# Reviewing substitutions in a minibinder against Helicobacter pylori RimM

The site on ribosome maturation factor RimM from Helicobacter pylori poses a problem of mixed chemistry. Its strands present isoleucine, leucine and tyrosine side chains among charged and polar groups, with loops at the margins. A binder has to cover the nonpolar surface while leaving each polar group either a partner or access to water.

The target sequence is: MLLVGRIGKSVGLNGGLKLHLESDFPECLKKGVKVSVAPINAFSRASSFKDYVIHSYEHAKNLLFLETIHTPEKAKELTNLGLFMSEAESKKLCVLKEGEFFYCDLVGLSVVEENEFLGKVIEIQRISQIDYFLVETTKSLVEKGLAKIFLIPYRDFYIQEILLQDKKITTHNAKTLLENS

The starting design, a helical minibinder of 66 residues, is: NPPSPEEEREQRERRIVEEIVREAVRAPPEGQTSALVKGLNKHPDLSEESIIRVLFQAAWELKAAQ

This is the structural model for those sequences.
Amino acid sequence: MLLVGRIGKSVGLNGGLKLHLESDFPECLKKGVKVSVAPINAFSRASSFKDYVIHSYEHAKNLLFLETIHTPEKAKELTNLGLFMSEAESKKLCVLKEGEFFYCDLVGLSVVEENEFLGKVIEIQRISQIDYFLVETTKSLVEKGLAKIFLIPYRDFYIQEILLQDKKITTHNAKTLLENS
Amino acid sequence: NPPSPEEEREQRERRIVEEIVREAVRAPPEGQTSALVKGLNKHPDLSEESIIRVLFQAAWELKAAQ
């Protein structure tokens, strides 16, 4: 499941919800699209996801309507929950611009800097409007005393090339981030 | 009824997740991601799910503070 946004306050009398969008692709929130709602901290428990269908989304107003949510009382039950979409649904609905990647395709890639294997990507997370690769450091470097986990900002200063067919990311200056973790 | 060993692990990891996130949110903005990483590395036995939960909760808390 991919986090699309955070559900804010109930708006109006017809079940409207404010949506704080995390996705760069608001155009994917079309009528009929399948989404799920759950606490952001409960992603490890499948039973906490409740399925919904988008009725409408007005990006200019950050206003979301779900097909089964027609009253303020029902809308308030969803306040402060996360809105999620499956990877399959996201890939079907979202058109990538040149140089863009789905986050789910980046998980598991090897991080390589100057032909040195640093680790593997275990997650991508946006924090304060910057995307980060969460990298688990390779065992041999951890045995030498380096940190087990480090973050690489998704910026041209650090990311040289993403090679999906080779299942690797080549980097600059990322070993310094690891050494300072 | 006392919690099972698995329930005790989950409760302990939840408390650790909350501690790491709380410490990071209190840090100055330029040091918050560093605080998250240092907090995670203090607990090398955390499950992958709890590590990812730290990132999701930190993103949530830091966005709410804006």
């Amino acid at each position: 499941m991919l986090l699309v946004g955070r559900i804010g306050k109930s708006v109006g009398l017809n079940g409207g919800l404010k949506l704080h969008l995390e996705s760069d692709f608001p155009e994917c929130l079309k009528k009929g699209v399948k989404v799920s709602v759950a606490p952001i901290n409960a992603f490890s428990r499948a039973s906490s996801f409740k399925d919904y269908v988008i009725h409408s989304y007005e990006h200019a107003k950050n206003l979301l309507f779900l097909e089964t949510i027609h009253t303020p009382e029902k809308a308030k039950e969803l306040t402060n929950l996360g809105l999620f979409m499956s990877e399959a649904e996201s890939k079907k609905l979202c058109v990538l611009k040149e140089g863009e990647f789905f986050y789910c395709d980046l998980v598991g890639l090897s991080v390589v800097e100057e032909n040195e294997f640093l680790g593997k990507v275990i997650e991508i997370q946006r924090i304060s409007q910057i995307d980060y690769f969460l990298v688990e450091t390779t065992k041999s470097l951890v045995e030498k005393g380096l940190a087990k986990i480090f973050l690489i900002p998704y910026r041209d200063f650090y990311i040289q090339e993403i090679l999906l067919q080779d299942k690797k990311i080549t980097t600059h200056n990322a070993k310094t981030l690891l050494e300072n973790s | 009824n006392p919690p099972s060993p698995e329930e005790e692990r989950e409760q302990r990891e939840r408390r650790i997740v909350e501690e790491i996130v709380r410490e990071a949110v209190r840090a100055p903005p330029e040091g918050q991601t560093s605080a998250l990483v240092k907090g995670l590395n203090k607990h090398p036995d955390l499950s992958e799910e709890s590590i990812i939960r730290v990132l999701f909760q930190a993103a949530w808390e830091l966005k709410a503070a804006q």

All structures and binding outcomes here come from computational prediction of the complex, and none is measured.

The binder meets RimM mainly through its second and third helices. Each variant is made from, and compared with, the parent sequence, meaning the best design up to that point. Substitutions are always in the binder, and residues of RimM are identified as the target's.

## L55M and L62N

Predicted binding to the target, given L55M and L62N together, drops sharply. In the parent sequence, Leu55 on helix 3 rests against target Gln125 and Leu134, while Leu62 only grazes target Ile127 and Ser128. The variant yields no reliable placement on RimM, so its contacts cannot be read. Methionine is more flexible than leucine and asparagine is a poorer helix former, so either could contribute. Neither is kept.

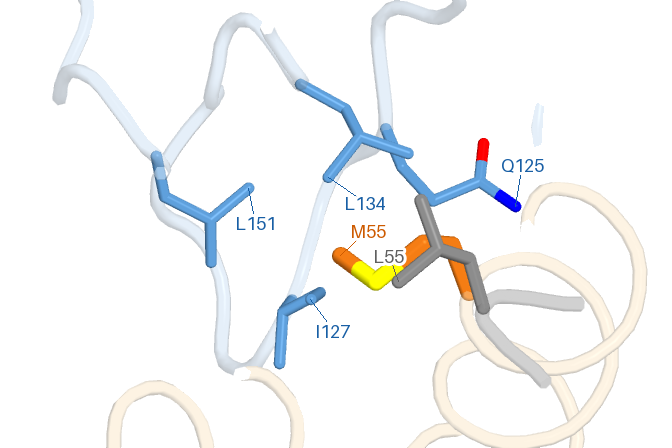
The L55M substitution, with the old side chain in gray, the new one in orange, and target Gln125, Ile127, Leu134 and Leu151 in blue. Here and below, any dashes link polar atoms that lie close in one sampled model; the text goes by what most predictions agree on, which may be fewer bonds.

## W60L

For the W60L variant, we'd expect binding to be weaker than that of the parent sequence. Trp60, on helix 3, lies against target Arg6 and Ile40, and with leucine the model finds no dependable binding arrangement. An indole ring can lie along an arginine side chain, whereas leucine has little to offer a charged group, which may explain the loss. Trp60 stays.

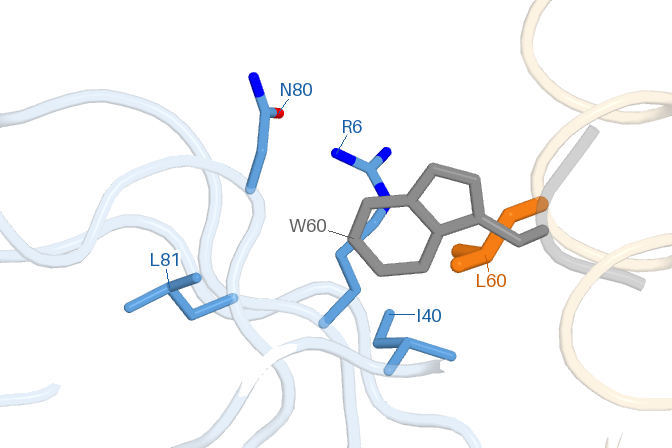
W60L beside target Arg6, Ile40, Asn80 and Leu81.

## T33V

The computed result for T33V points to a gain in affinity. Threonine and valine both contact target Tyr132 from helix 2, and they have nearly the same shape. Exchanging a hydroxyl for a methyl plausibly suits the aromatic ring without demanding more room. Elsewhere, binder Glu48 gains contact with target Ile122, and binder Ile51 with target Leu134. T33V is carried forward.

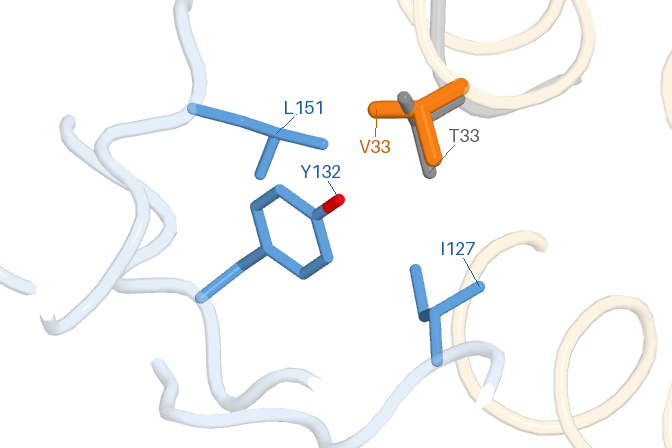
T33V beside target Ile127, Tyr132 and Leu151.

## K63R

The K63R substitution leaves predicted affinity essentially unaltered. Near the end of helix 3, Lys63 lies against target Glu22 and forms a salt bridge with it. Arginine does the same, so its broader charged group appears to add nothing. The parent sequence keeps Lys63.

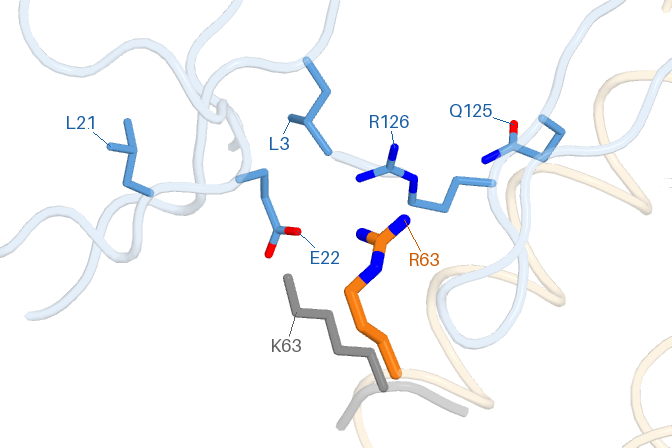
K63R with target Leu21, Glu22, Gln125 and Arg126.

## Q66R

Under Q66R, modelled affinity for the target goes down. Gln66, the binder's last residue, just brushes target Ser128, and arginine makes equally faint contact with target Gln129. These marginal contacts do not explain the decline. The substitution is dropped.

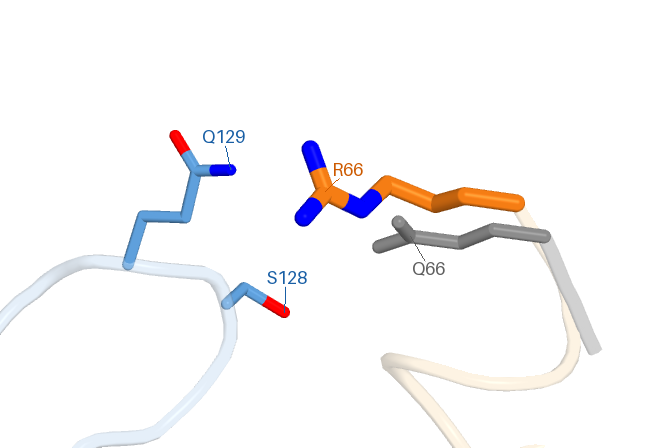
Q66R near target Ser128 and Gln129.

## L55Q

With L55Q, the predicted affinity of the binder falls steeply. In this parent sequence, Leu55 sits among target Gln125, Leu134 and Leu151, while the variant cannot be placed with confidence. Glutamine probably brings an amide into a largely nonpolar patch, where it would shed water without gaining adequate hydrogen bonds. The result also makes L55M a plausible contributor to the earlier paired loss, without clearing L62N. Leu55 is retained.

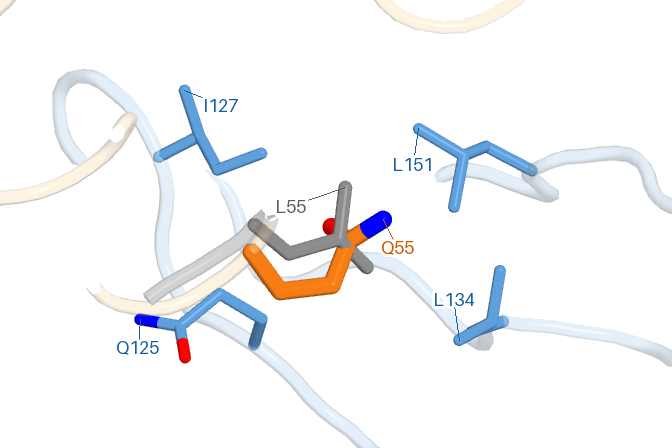
L55Q, laid onto the earlier design's pose, with target Gln125, Ile127, Leu134 and Leu151.

## E49D

Computed binding, given E49D, stays about level. Glu49, early in helix 3, touches target Phe43 and Ser44 and hydrogen bonds to the serine. Aspartate, one methylene shorter, scarcely reaches target Ser44. Losing these contacts at no clear cost suggests that they contribute little. Glu49 remains in the parent sequence.

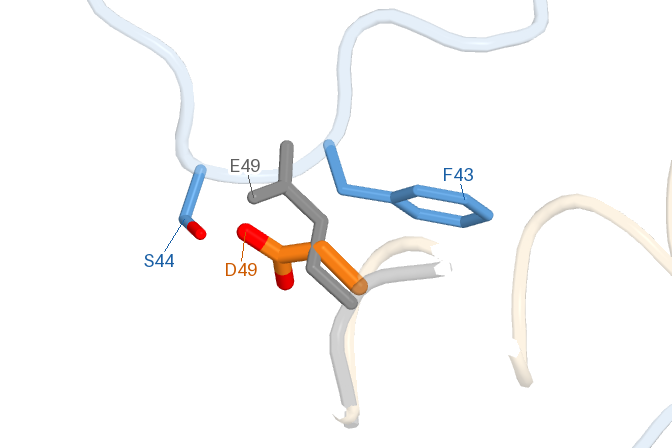
E49D beside target Phe43 and Ser44.

## F56R

For the F56R variant, we'd expect stronger binding than for the parent sequence. Phe56, in the middle of helix 3, contacts target Leu3, Ile40, Phe43 and Gln125. Arginine trades that packing for a salt bridge with target Glu123, and binder Trp60 picks up a contact with target Asn80. Pairing with the carboxylate seems to be worth more than the ring's packing, so a position with nonpolar neighbors can still favor a charge. F56R joins T33V in the parent sequence.

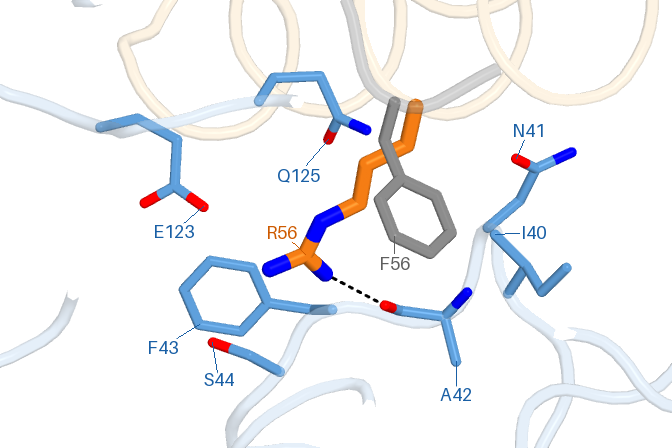
F56R among target Ile40, Phe43, Glu123 and Gln125.

## V33M

The prediction for V33M reads as a loss in affinity. Methionine keeps valine's contact with target Tyr132 and extends to target Ile127. However, binder Asn41 no longer packs against target Ile149, and binder Trp60 loses target Asn80. The longer side chain may shift the binder enough that a local gain costs fit elsewhere. Val33 stays.

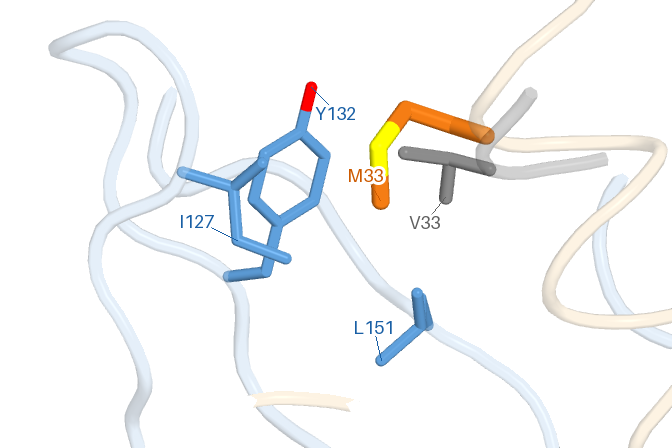
V33M beside target Ile127, Tyr132 and Leu151.

## R56N

The R56N substitution greatly decreases the binder's predicted affinity. The salt bridge with target Glu123 gives way to a hydrogen bond with target Gln125. Farther along helix 3, Ala59 loses target Ile127, and Trp60 exchanges target Asn80 for target Leu3 and Gly5. A short, neutral amide apparently cannot stand in for arginine's reach and charge. Arg56 is retained.

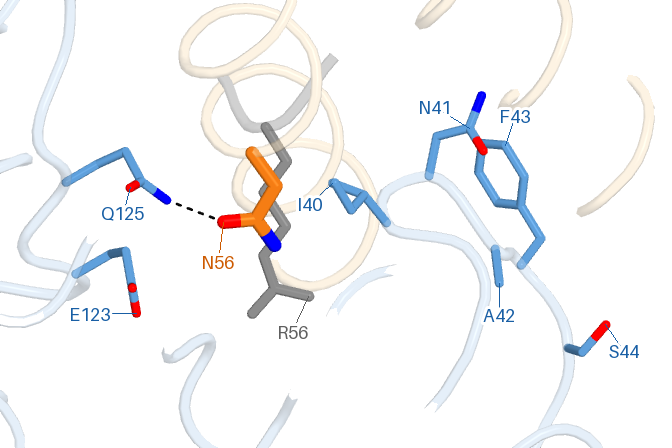
R56N among target Ile40, Phe43, Glu123 and Gln125.

## R56Y

Under R56Y, computed affinity goes down by a wide margin. Tyrosine hydrogen bonds to target Glu123, arginine's salt bridge partner, and leans on target Gln125. Binder Leu55 loses target Leu151, and binder Ala59 loses target Ile127. Reaching the glutamate therefore seems insufficient. Phenylalanine, asparagine and tyrosine all rank below arginine, which suggests that the positive charge matters, and Arg56 stays.

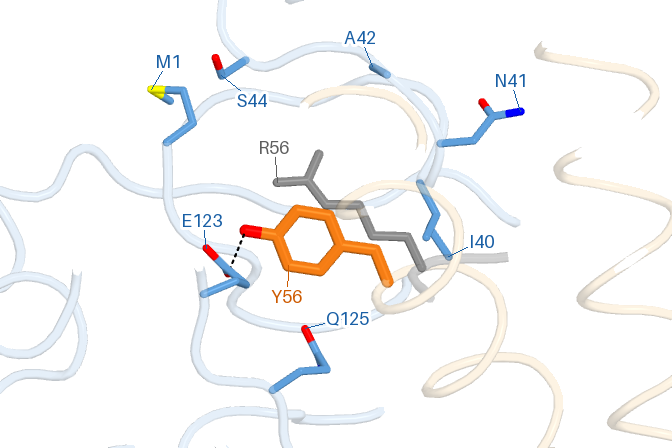
R56Y among target Ile40, Ser44, Glu123 and Gln125.

## K38D

With K38D, modelled affinity falls markedly. Lys38, on helix 2, donates a hydrogen bond to the backbone of target Asn180, whereas aspartate holds no lasting contact. Nearby, binder Asn41 loses its packing against target Ala147 and Ile149 and its hydrogen bond to the backbone of target Lys148. A short carboxylate cannot replace lysine as a donor, and the change probably loosens this stretch of helix 2 from the target. The substitution is dropped.

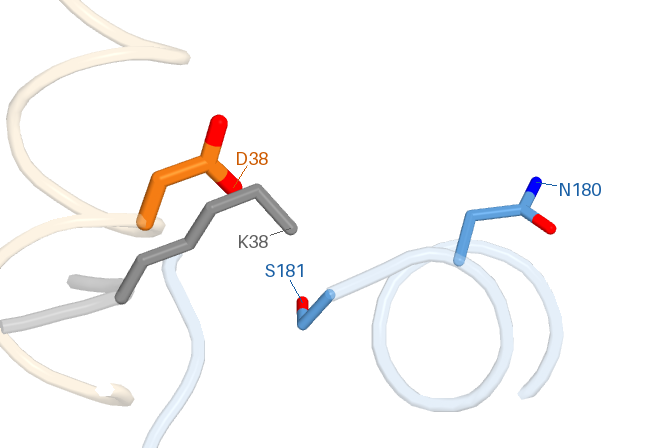
K38D near target Asn180 and Ser181.

## K63D

Predicted binding, given K63D, rises. Lysine's salt bridge with target Glu22 disappears, and aspartate makes only light contact with target Ser128, so the contacts alone do not explain the gain. Since lysine and arginine perform alike, one possibility is that their salt bridge is worth little and that this end of helix 3 settles better without it. K63D is carried forward with T33V and F56R.

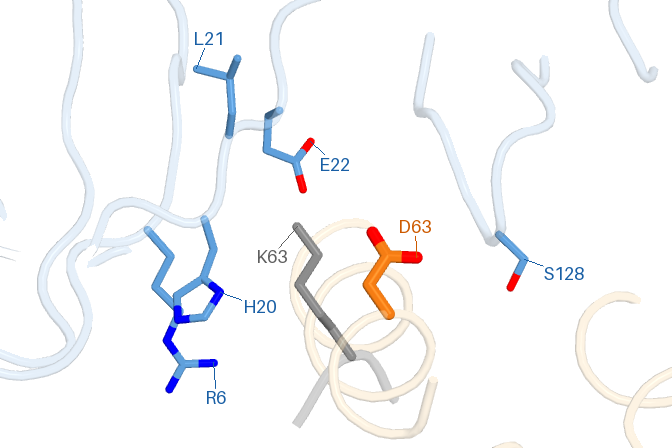
K63D with target Arg6, Glu22 and Ser128.

## L55Q in the presence of Arg56 and Asp63

For L55Q in this background, we'd expect binding to be far weaker than that of the parent sequence. This time the contacts can be read: glutamine keeps leucine's contacts with target Gln125 and Leu134 but loses target Leu151. On helix 2, Lys38 loses its hydrogen bond to the backbone of target Asn180, and Leu40 parts from target Ile149.

Binder Ile51 gains target Ile149 and binder Asp63 bonds to the backbone of target Ser128, but these do not compensate. A large loss in both backgrounds supports the inference that position 55 needs a nonpolar side chain. Leu55 stays.

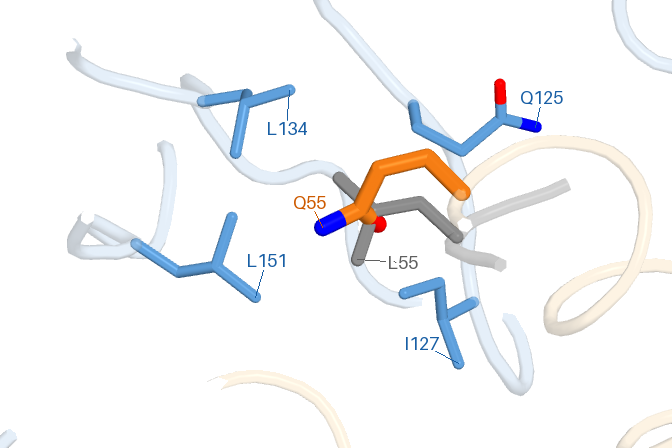
L55Q among target Gln125, Ile127, Leu134 and Leu151.

## W60K

The prediction for W60K suggests no real difference in affinity. Trp60 covers target Gly5, Arg6 and Ile40, while lysine finds no stable partner. Binder Asp63 gains a hydrogen bond to the backbone of target Ser128, which may offset the lost packing. The ring thus looks dispensable here, and the earlier W60L loss may reflect either leucine itself or the different parent sequence. W60K is not adopted.

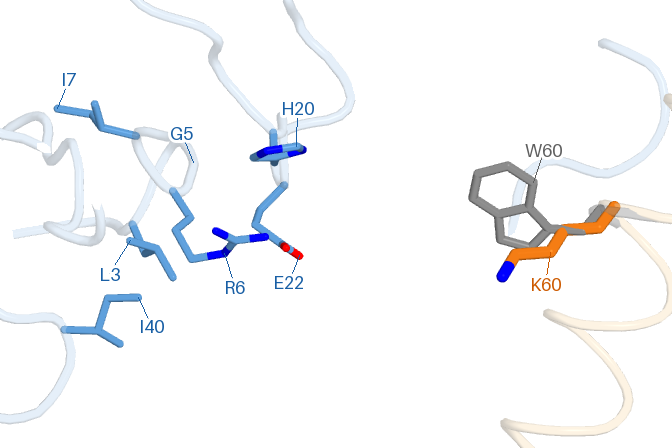
W60K with target Gly5, Arg6, Glu22 and Ile40.

## E13L and W60E

Together, the E13L and W60E substitutions increase the binder's predicted affinity. Position 13, on helix 1, has no persistent target contact as either glutamate or leucine. At position 60, glutamate replaces tryptophan's packing against target Gly5, Arg6 and Ile40 with a salt bridge to that arginine.

Binder Val33 and Leu36 both gain target Ile127, and binder Lys38 swaps its bond to the backbone of target Asn180 for packing against target Ser181. Binder Ile51 loses target Leu134, and binder Arg53 loses target Asn41. The salt bridge is the most direct explanation, but Leu13 could help by stabilizing helix 1, and no variant separates the two. Both are kept.

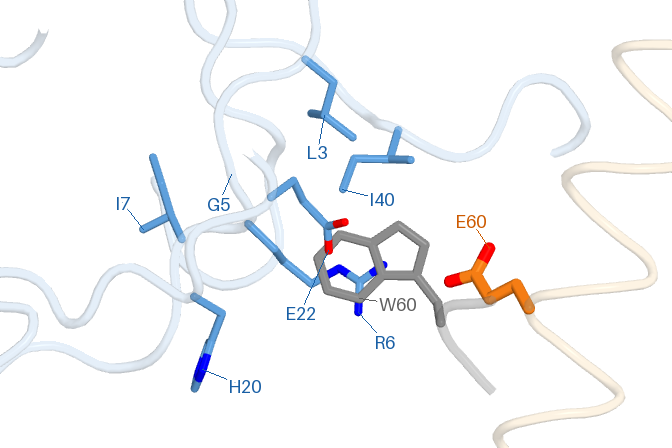
W60E with target Gly5, Arg6, Glu22 and Ile40.

## The design with E13L, T33V, F56R, W60E and K63D

The best design of the series combines these five substitutions. Its predicted binding is far better than that of the starting design, and its interface is modelled with confidence.

Its sequence is: NPPSPEEEREQRLRRIVEEIVREAVRAPPEGQVSALVKGLNKHPDLSEESIIRVLRQAAEELDAAQ

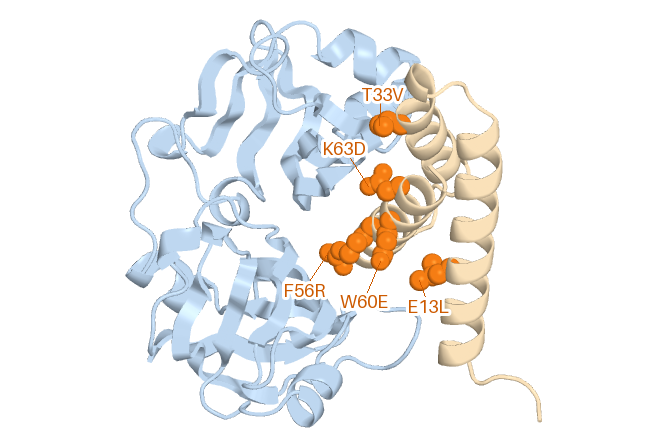
The whole final complex, with the target in pale blue, the binder in pale orange, and side chains that differ from the start as orange spheres.

## What the predictions favor against RimM

The predictions favor a nonpolar center with closely fitted side chains. Leucine is preferred at binder position 55, against target Gln125 and Leu134, and valine outranks both threonine and methionine at position 33, against target Tyr132. Binder Leu36, Val37, Leu40, Ile51, Ile52 and Ala59 extend the packing over target Ile122, Ile127, Ile149 and Leu151, though no variant tests them.

Around that center, they favor charges matched to particular partners. The clearest case is binder Arg56 opposite target Glu123. Binder Glu60 opposite target Arg6 fits the same pattern, but is supported only in company with Leu13. At position 63, aspartate near target Ser128 is preferred to a basic residue. On helix 2, the favored arrangement keeps Lys38 beside target Asn180 and Ser181, with binder Asn41 bonded to the backbone of target Lys148 and Ile149.

The changes to avoid, on these predictions, are a polar side chain at 55, a neutral one at 56, an acid at 38 and extra length at 33. Leucine at 60 and arginine at 66 are also disfavored in the backgrounds tested, while position 49 accepts either glutamate or aspartate.